The target was the protein with UniProt accession Q56419.

Target sequence: MEGRTLEEVQEEVFKRHGVLVPKKELEDLAKALEEAGLLLTEKVEARLKEEEEKLKRERPMRLAGLSYPEGEREARAFLEAFRASYPGEGEEARVLLMPHLEPSRVPEVYGAALAALEKTPPPERIYLVGVAHRPLKEKAAALPVPFQTPFGPALPDLPALQALDALLPFELFNTPLAFREEHSLELPLFFLKGRFPEARVLPLLVARRSPELGEALKVVLRDFPGLLVLAVDLSHVGPRFGDTPLTRTLAEEARRRDLGFLERLAEGEPEAALAFLGANPTRIDGVEVVASLLPLLRERKGKVLAHRLDLEAPTLSAVGAGTLVL

Starting minibinder: GDLIERLEELAEEVIRYLKEHGEEELAREIEEQIKDIIEALKSGDTESAIEILTELAETIARVLHRLGAPEDLVFKVAILIYDVARALGMSPRQIYEIAKRFARAIER

Here is the predicted structure of the unmutated complex.
Amino acid sequence: MEGRTLEEVQEEVFKRHGVLVPKKELEDLAKALEEAGLLLTEKVEARLKEEEEKLKRERPMRLAGLSYPEGEREARAFLEAFRASYPGEGEEARVLLMPHLEPSRVPEVYGAALAALEKTPPPERIYLVGVAHRPLKEKAAALPVPFQTPFGPALPDLPALQALDALLPFELFNTPLAFREEHSLELPLFFLKGRFPEARVLPLLVARRSPELGEALKVVLRDFPGLLVLAVDLSHVGPRFGDTPLTRTLAEEARRRDLGFLERLAEGEPEAALAFLGANPTRIDGVEVVASLLPLLRERKGKVLAHRLDLEAPTLSAVGAGTLVL
Amino acid sequence: GDLIERLEELAEEVIRYLKEHGEEELAREIEEQIKDIIEALKSGDTESAIEILTELAETIARVLHRLGAPEDLVFKVAILIYDVARALGMSPRQIYEIAKRFARAIER
Repeated sequence: MEGRTLEEVQEEVFKRHGVLVPKKELEDLAKALEEAGLLLTEKVEARLKEEEEKLKRERPMRLAGLSYPEGEREARAFLEAFRASYPGEGEEARVLLMPHLEPSRVPEVYGAALAALEKTPPPERIYLVGVAHRPLKEKAAALPVPFQTPFGPALPDLPALQALDALLPFELFNTPLAFREEHSLELPLFFLKGRFPEARVLPLLVARRSPELGEALKVVLRDFPGLLVLAVDLSHVGPRFGDTPLTRTLAEEARRRDLGFLERLAEGEPEAALAFLGANPTRIDGVEVVASLLPLLRERKGKVLAHRLDLEAPTLSAVGAGTLVL
Repeated sequence: GDLIERLEELAEEVIRYLKEHGEEELAREIEEQIKDIIEALKSGDTESAIEILTELAETIARVLHRLGAPEDLVFKVAILIYDVARALGMSPRQIYEIAKRFARAIER
């Protein structure tokens, strides 16, 4: 019974239809629906268990043909088109912040990420940290399997993932199903795998602030050097996100807020970046990731390469996206 | 409880692979080391069990690399080793050192 009492249901039926259904009849109906729901639940649970077992072997593409091309030749042309949409030069990144918003909506922001990757020596491995859009059993999770891409499988860095798991106070490999449709890993991975085809990957998700993850990653990165990628979006404003309709003034404030956040990160001051957001309340997608990774961001100076506030006119809403190198 | 089951699962995965690839002497050595871990646990000698597991992990990694073992087998074996290590009560630092040894052995 999903949060309504039988008396509440009875009252609502009476208000809408003018019929008072006896409580016994509502109880009998509730039991019949519960039994049917149990059978449906068993079928759904069996399907989910089957999907979970598949995810213990590989993570297939979910957005091929939707957000990027499925074929390798077309995918390479897609990468080059995105690079061309950013006319600037990149800078070498030890840490790269990039979006996971639909690529076609912010092409120059992804192009800036590609420009940074051009200046970055090919890493042995990539620590790809995204935002969990489905609940995790713990504060963070990983899925230590190949992620399929148009450029071939992105192979997991198994020793680094095991070292990370060993340092955490919780099991890192805890919620395979959360990865099934997680675009915050799949979309950035397309670009990363396209540029660094030999790099192994640590596909990580953050659901809630985990200082333990940041401390553990600091240790693991020392012994297993690689590129750290924060795959995060910025401000979420407007009715689609529970806010007032977007106006020109509110859009300018969101842009300023995003840039203020990024600039403080670029100065090596991640605590100040987070405090700045607390003084300018908004929803920023990547806050939990940044808050988890403070030890990796402190005193690391860099540059904001690109930013766009992507406007959704039909919903009077917007999402910010940026590219930052540190 | 589950520690012995995980040790037996580890043994099954590694020894079967080694025998299929003509490494019967090494398979026998690994089987005996796993038996020694179990005996150490039964006598309460956790320190000996940890030492044997640490050396075993590096040996297994080196052999799987030499034989060109499929990546999914290497991963499965590593997970079992780390599960055993956690069940033995090894500190996070000790488990991290096993992971580093395993990684170095796989890359050689």

All structures and effects on binding were computed with a model, and none was measured.

## Variant 1: Y96N

Y96N replaced Tyr96 in binder helix 5 with a smaller, polar asparagine. The starting design had no reliable placement on the target, so the tyrosine had no assignable partners. Computationally, the variant bound just as poorly. It too lacked a credible pose, leaving no contacts to interpret, and the starting design remained the current lead.

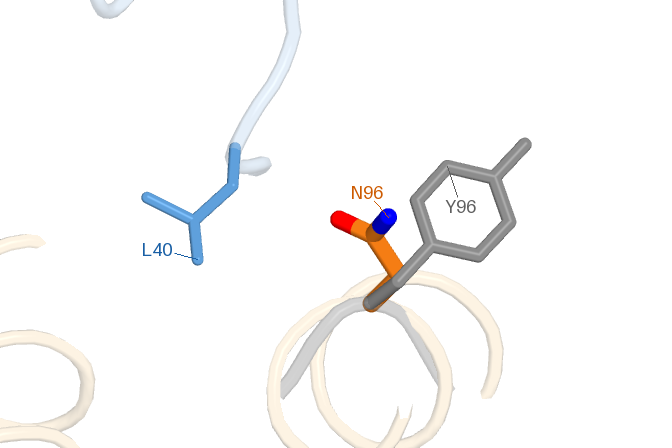
Y96N near target Leu40, with the old binder overlaid on the new pose, the old side chain in gray, the new one in orange and the target residue in blue. Dashes in these pictures mark polar contacts in a single prediction; the text goes by what most predictions agree on, which may be fewer bonds.

## Variant 2: Y82F

Y82F removed the hydroxyl from Tyr82 in helix 4 of the still unplaced binder. For predicted binding, the mutation was highly beneficial, and this variant became the current lead. A defined pose emerged, with binder Phe82 against target Leu158, Pro159 and Gln162. This largely nonpolar patch probably suited a plain ring, since burying a hydroxyl without a hydrogen-bond partner is costly.

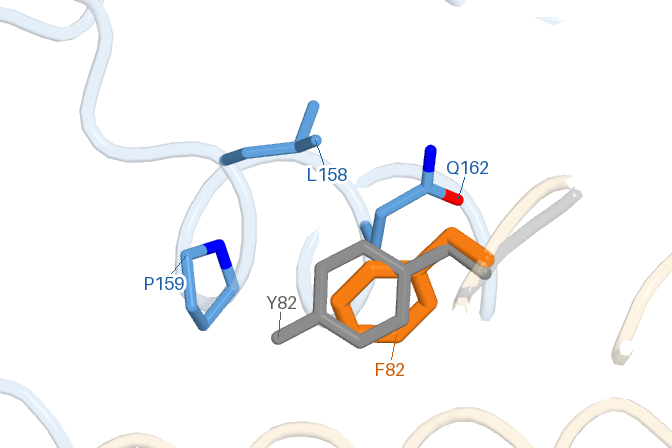
Y82F with target Leu158, Pro159 and Gln162, the old binder overlaid on the new pose.

## Variant 3: K100R+E107I

K100R+E107I changed two charged residues in binder helix 5. Lys100 had formed a salt bridge with target Asp223. Glu107 had bridged to target Arg125 and Arg200, while touching target Glu124 and lying near target Asp157, both of like charge. Binding after these mutations was predicted to fall sharply, and they were discarded. No reliable pose remained. Losing the glutamate's salt bridges was a plausible cause, although neither mutation was tested alone.

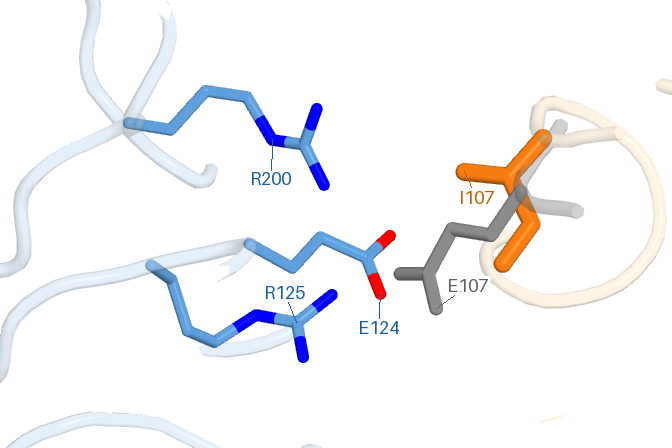
E107I with target Glu124, Arg125 and Arg200.

## Variant 4: F75V+A78L+Y96V

In binder helix 4, Phe75 had rested on target Pro146, Pro156 and Leu158, and Ala78 on the same leucine. In helix 5, Tyr96 had touched target Ala163, Leu167 and Asp223, hydrogen-bonding to the last. Computationally, the binder carrying F75V+A78L+Y96V bound far less favorably than the current lead and was dropped. It could no longer be placed with confidence. The valines may have left gaps where rings had been, or the new leucine may have crowded the interface.

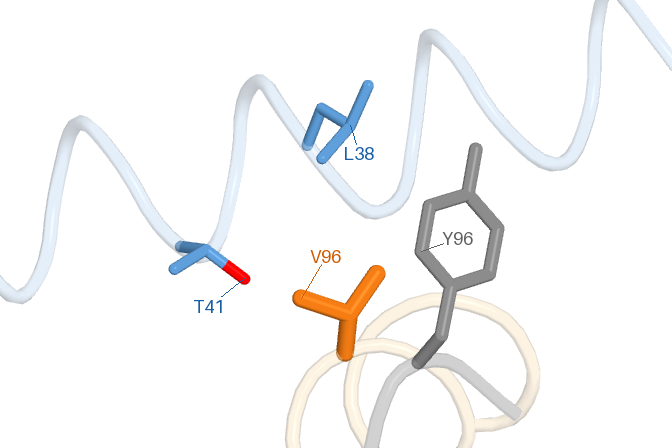
Y96V with target Leu38 and Thr41, the old binder overlaid on the new pose.

## Variant 5: D72E+F75Q+R86Q

These mutations all lay in binder helix 4. Asp72 had grazed target Leu155, Phe75 had covered target Pro146, Pro156 and Leu158, and Arg86 had made a hydrogen bond to target Gln162 and a salt bridge to target Asp165. For modelled binding, D72E+F75Q+R86Q was beneficial, and all three mutations were carried forward.

Binder Gln75 lay against target Leu155, Pro156 and Leu158 and hydrogen-bonded to the Pro156 backbone, while binder Glu72 and Gln86 made no lasting contact. Binder Glu71 also gained contact with target Leu155, and binder Ala103 with target Pro159. The new hydrogen bond may have helped seat the helix, but the gain could not be assigned to one mutation.

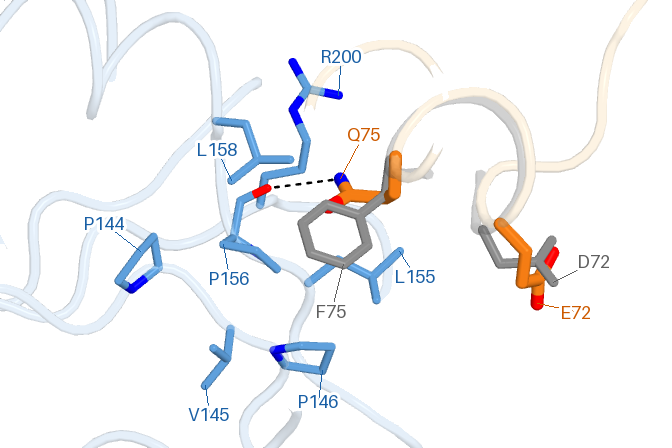
F75Q and D72E with nearby target residues, including Pro146, Leu155, Pro156 and Leu158.

## Variant 6: A99S

A99S added a hydroxyl to Ala99 in binder helix 5, which had sat against target Pro159 and Ala163. Predicted binding after the mutation was reduced, so alanine stayed. Serine kept both partners, but the surrounding packing shifted. Binder Phe82 gained target Leu158 and binder Ile95 gained target Gln162, whereas binder Gln75 lost its packing against target Leu155 and Pro156, and binder Ala78 lost target Leu158. A polar group in this snug, nonpolar spot probably disturbed the fit.

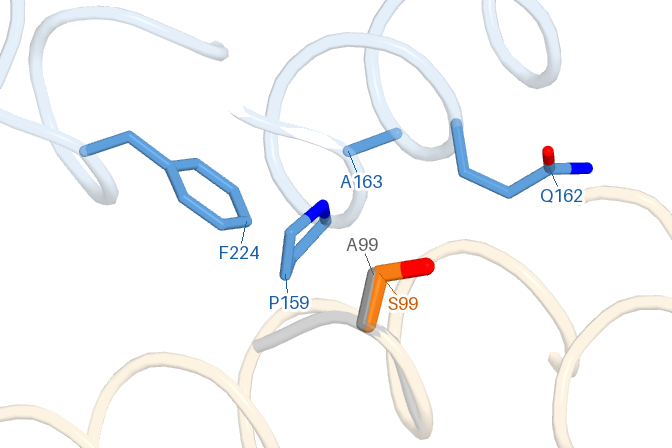
A99S with target Pro159, Gln162, Ala163 and Phe224.

## Variant 7: I79W

I79W put a bulky tryptophan in binder helix 4, where Ile79 had touched target Leu158. In the model, this variant bound less favorably than the current lead and was set aside. Binder Trp79 kept that contact and reached target Pro144, and binder Glu71 gained a salt bridge to target Arg200. However, binder Ile95 and Ala103 lost target Ala166 and Pro159, respectively. The large ring may have tilted the binder at the expense of helix 5.

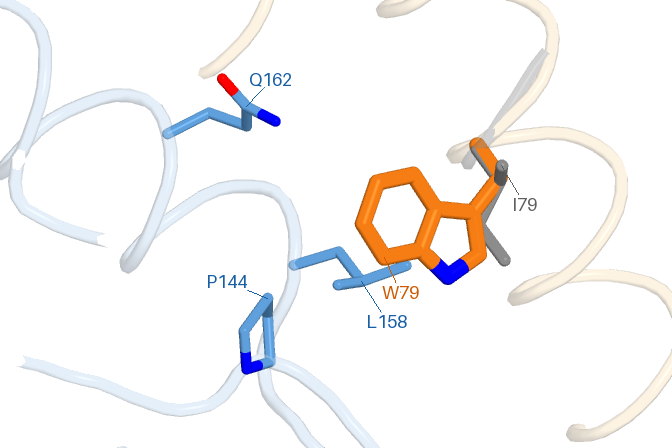
I79W with target Pro144, Leu158 and Gln162.

## Variant 8: F82N+P92I+E107S

Phe82 in binder helix 4 had contacted target Pro159 and Gln162. In helix 5, Pro92 had touched target Ala166, and Glu107 had paired with target Arg125 and Arg200. For computed binding, F82N+P92I+E107S was very harmful, and the variant was rejected. The defined pose disappeared. Removing the ring, replacing the rigid proline and losing the salt bridges could each have contributed.

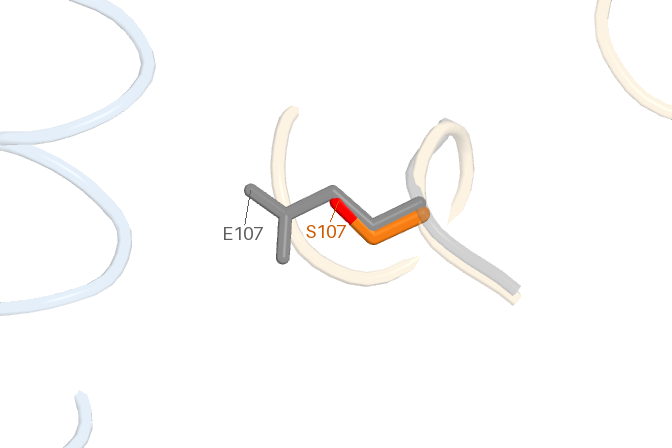
E107S, with the old binder overlaid on the new pose and no target residue near enough to draw.

## Variant 9: Q86K

Q86K returned a positive charge to binder helix 4, where Gln86 had no stable target partner. Binding after the mutation was predicted to improve, and this variant became the current lead. Binder Lys86 hydrogen-bonded to target Gln162 and formed a salt bridge with target Asp165, as the original arginine had. A long, cationic side chain apparently suited this polar, acidic spot, suggesting that variant 5 had advanced despite losing one.

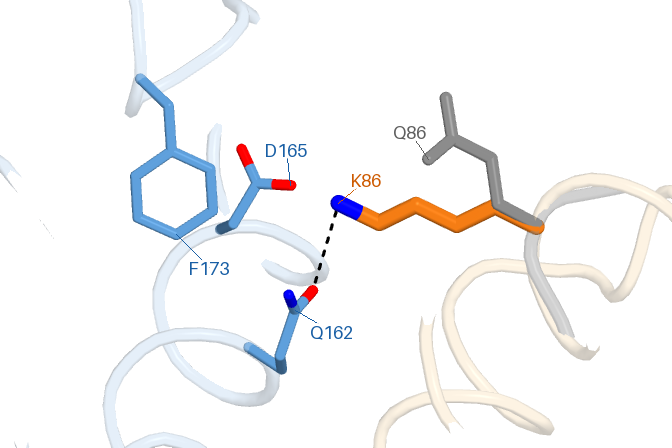
Q86K with target Gln162, Asp165 and Phe173.

## Variant 10: V63L+K86R+A103S

Val63 in binder helix 3 had made no consistent target contact. Lys86 in helix 4 had engaged target Gln162 and Asp165, and Ala103 in helix 5 had touched target Pro159 and Phe224. Computationally, the binder carrying V63L+K86R+A103S bound comparably to the current lead, which was retained. Binder Leu63 stayed out of the interface, Arg86 reproduced the lysine's interactions, and Ser103 kept the alanine's partners while hydrogen-bonding to target Arg125. That bond may only have repaid the cost of taking the hydroxyl out of water.

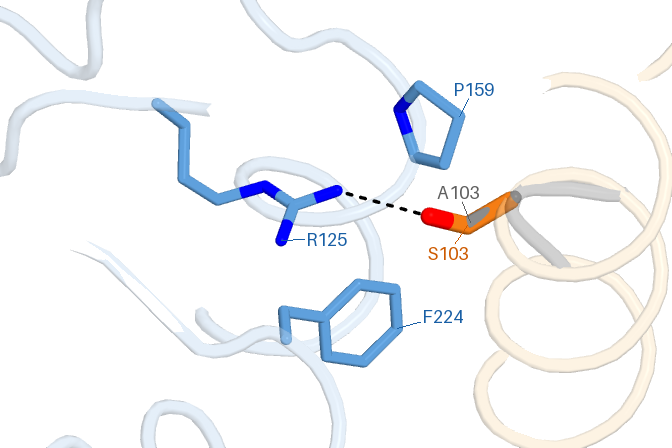
A103S with target Arg125, Pro159 and Phe224.

## Variant 11: I95T+A99L

I95T+A99L altered binder helix 5, where Ile95 had rested on target Ala166, and Ala99 on target Pro159 and Ala163. For predicted binding, the pair was severely harmful and was not kept. The model found no dependable pose. Leucine may have been too large for position 99, in keeping with the tight fit suggested by serine, but threonine could also have weakened the nonpolar packing at position 95.

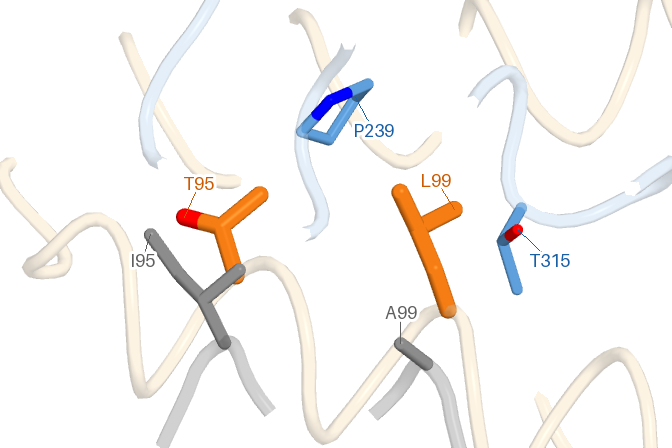
I95T+A99L with target Pro239 and Thr315, the old binder overlaid on the new pose.

## Variant 12: K86R

K86R alone exchanged Lys86 in binder helix 4, the partner of target Gln162 and Asp165, for arginine. Modelled binding after the mutation was essentially unchanged, and lysine stayed. Binder Arg86 kept the hydrogen bond to target Gln162 but this time lacked the salt bridge. The hydrogen bond and a nearby positive charge may therefore have been sufficient.

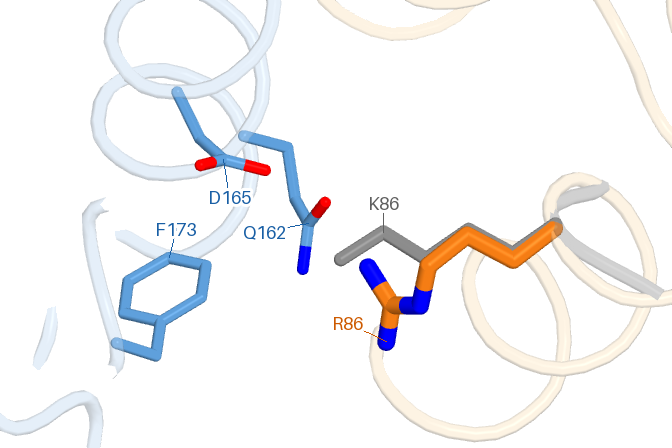
K86R with target Gln162, Asp165 and Phe173.

## Variant 13: A85L

A85L enlarged Ala85 in binder helix 4, a residue without persistent target contact. Computationally, this variant bound much less favorably than the current lead and was discarded. Leu85 did not engage the target either. Binder Phe82 lost target Pro159, and binder Arg104 lost its salt bridge to target Asp223. Meanwhile, binder Lys100 gained target Phe224, and binder Glu107 moved away from target Asp157. The effect was probably indirect, with the extra bulk changing how the binder's own helices fitted together.

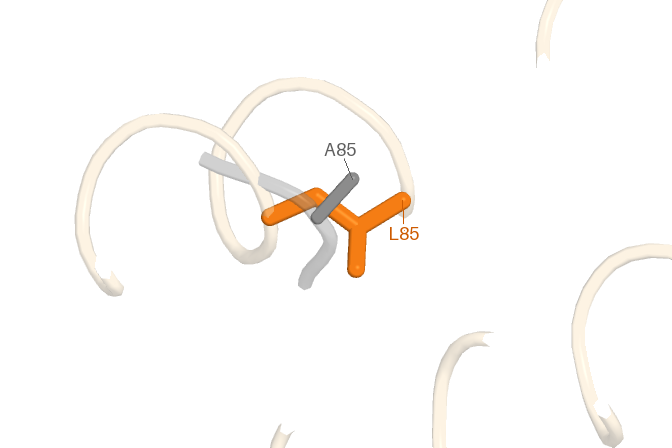
A85L, with no target residue near enough to draw.

## Variant 14: F82M

F82M substituted a flexible methionine for Phe82 in binder helix 4, whose ring had lain against target Pro159 and Gln162. For predicted binding, the mutation was very harmful, and phenylalanine was retained. The variant had no trustworthy pose. Nonpolar character alone seemed insufficient here, and the flat, rigid shape of the ring probably mattered too.

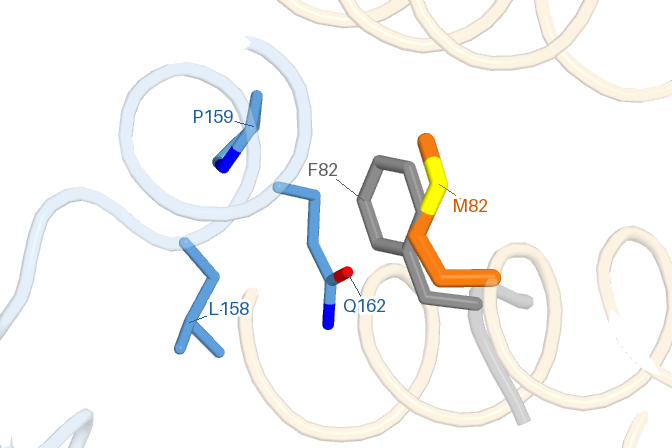
F82M with target Leu158, Pro159 and Gln162.

## What the predictions favored

The best design was variant 9, which differed from the start by D72E+F75Q+Y82F+R86K. It had a confidently modelled interface and was predicted to bind far better than the starting design.

Final sequence: GDLIERLEELAEEVIRYLKEHGEEELAREIEEQIKDIIEALKSGDTESAIEILTELAETIARVLHRLGAPEELVQKVAILIFDVAKALGMSPRQIYEIAKRFARAIER

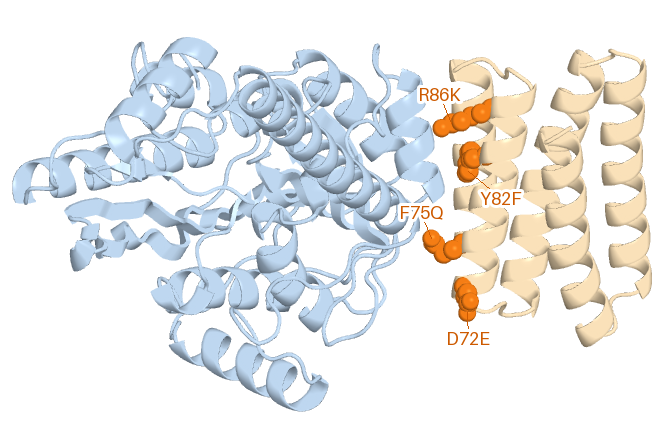
The final complex, with the target in pale blue, the binder in pale orange and the side chains that differ from the start as orange spheres.

Binder helices 4 and 5 carried the interface. At its center, the predictions favored phenylalanine at binder position 82, against target Pro159 and Gln162, and a small, nonpolar alanine at 99, against target Pro159 and Ala163. Around these, binder Ala78 and Ile79 covered target Leu158, binder Pro92 and Ile95 met target Ala166, and binder Phe102 and Ala103 flanked target Pro159.

Among the polar contacts, the predictions favored lysine or arginine at binder position 86, facing target Gln162 and Asp165. The best design also set binder Gln75 against the backbone of target Pro156, binder Tyr96 against target Ala163, Leu167, Val219 and Asp223, binder Lys100 and Arg104 beside target Asp223, and binder Glu107 beside target Arg125 and Arg200. The individual contributions of these residues were not isolated in this pose.

The predictions argued against tyrosine or methionine at binder position 82, serine at 99, tryptophan at 79 and leucine at 85, even though that last position made no steady contact with the target. Combinations that removed binder Tyr96 or Glu107, or enlarged Ala99, were also strongly disfavored.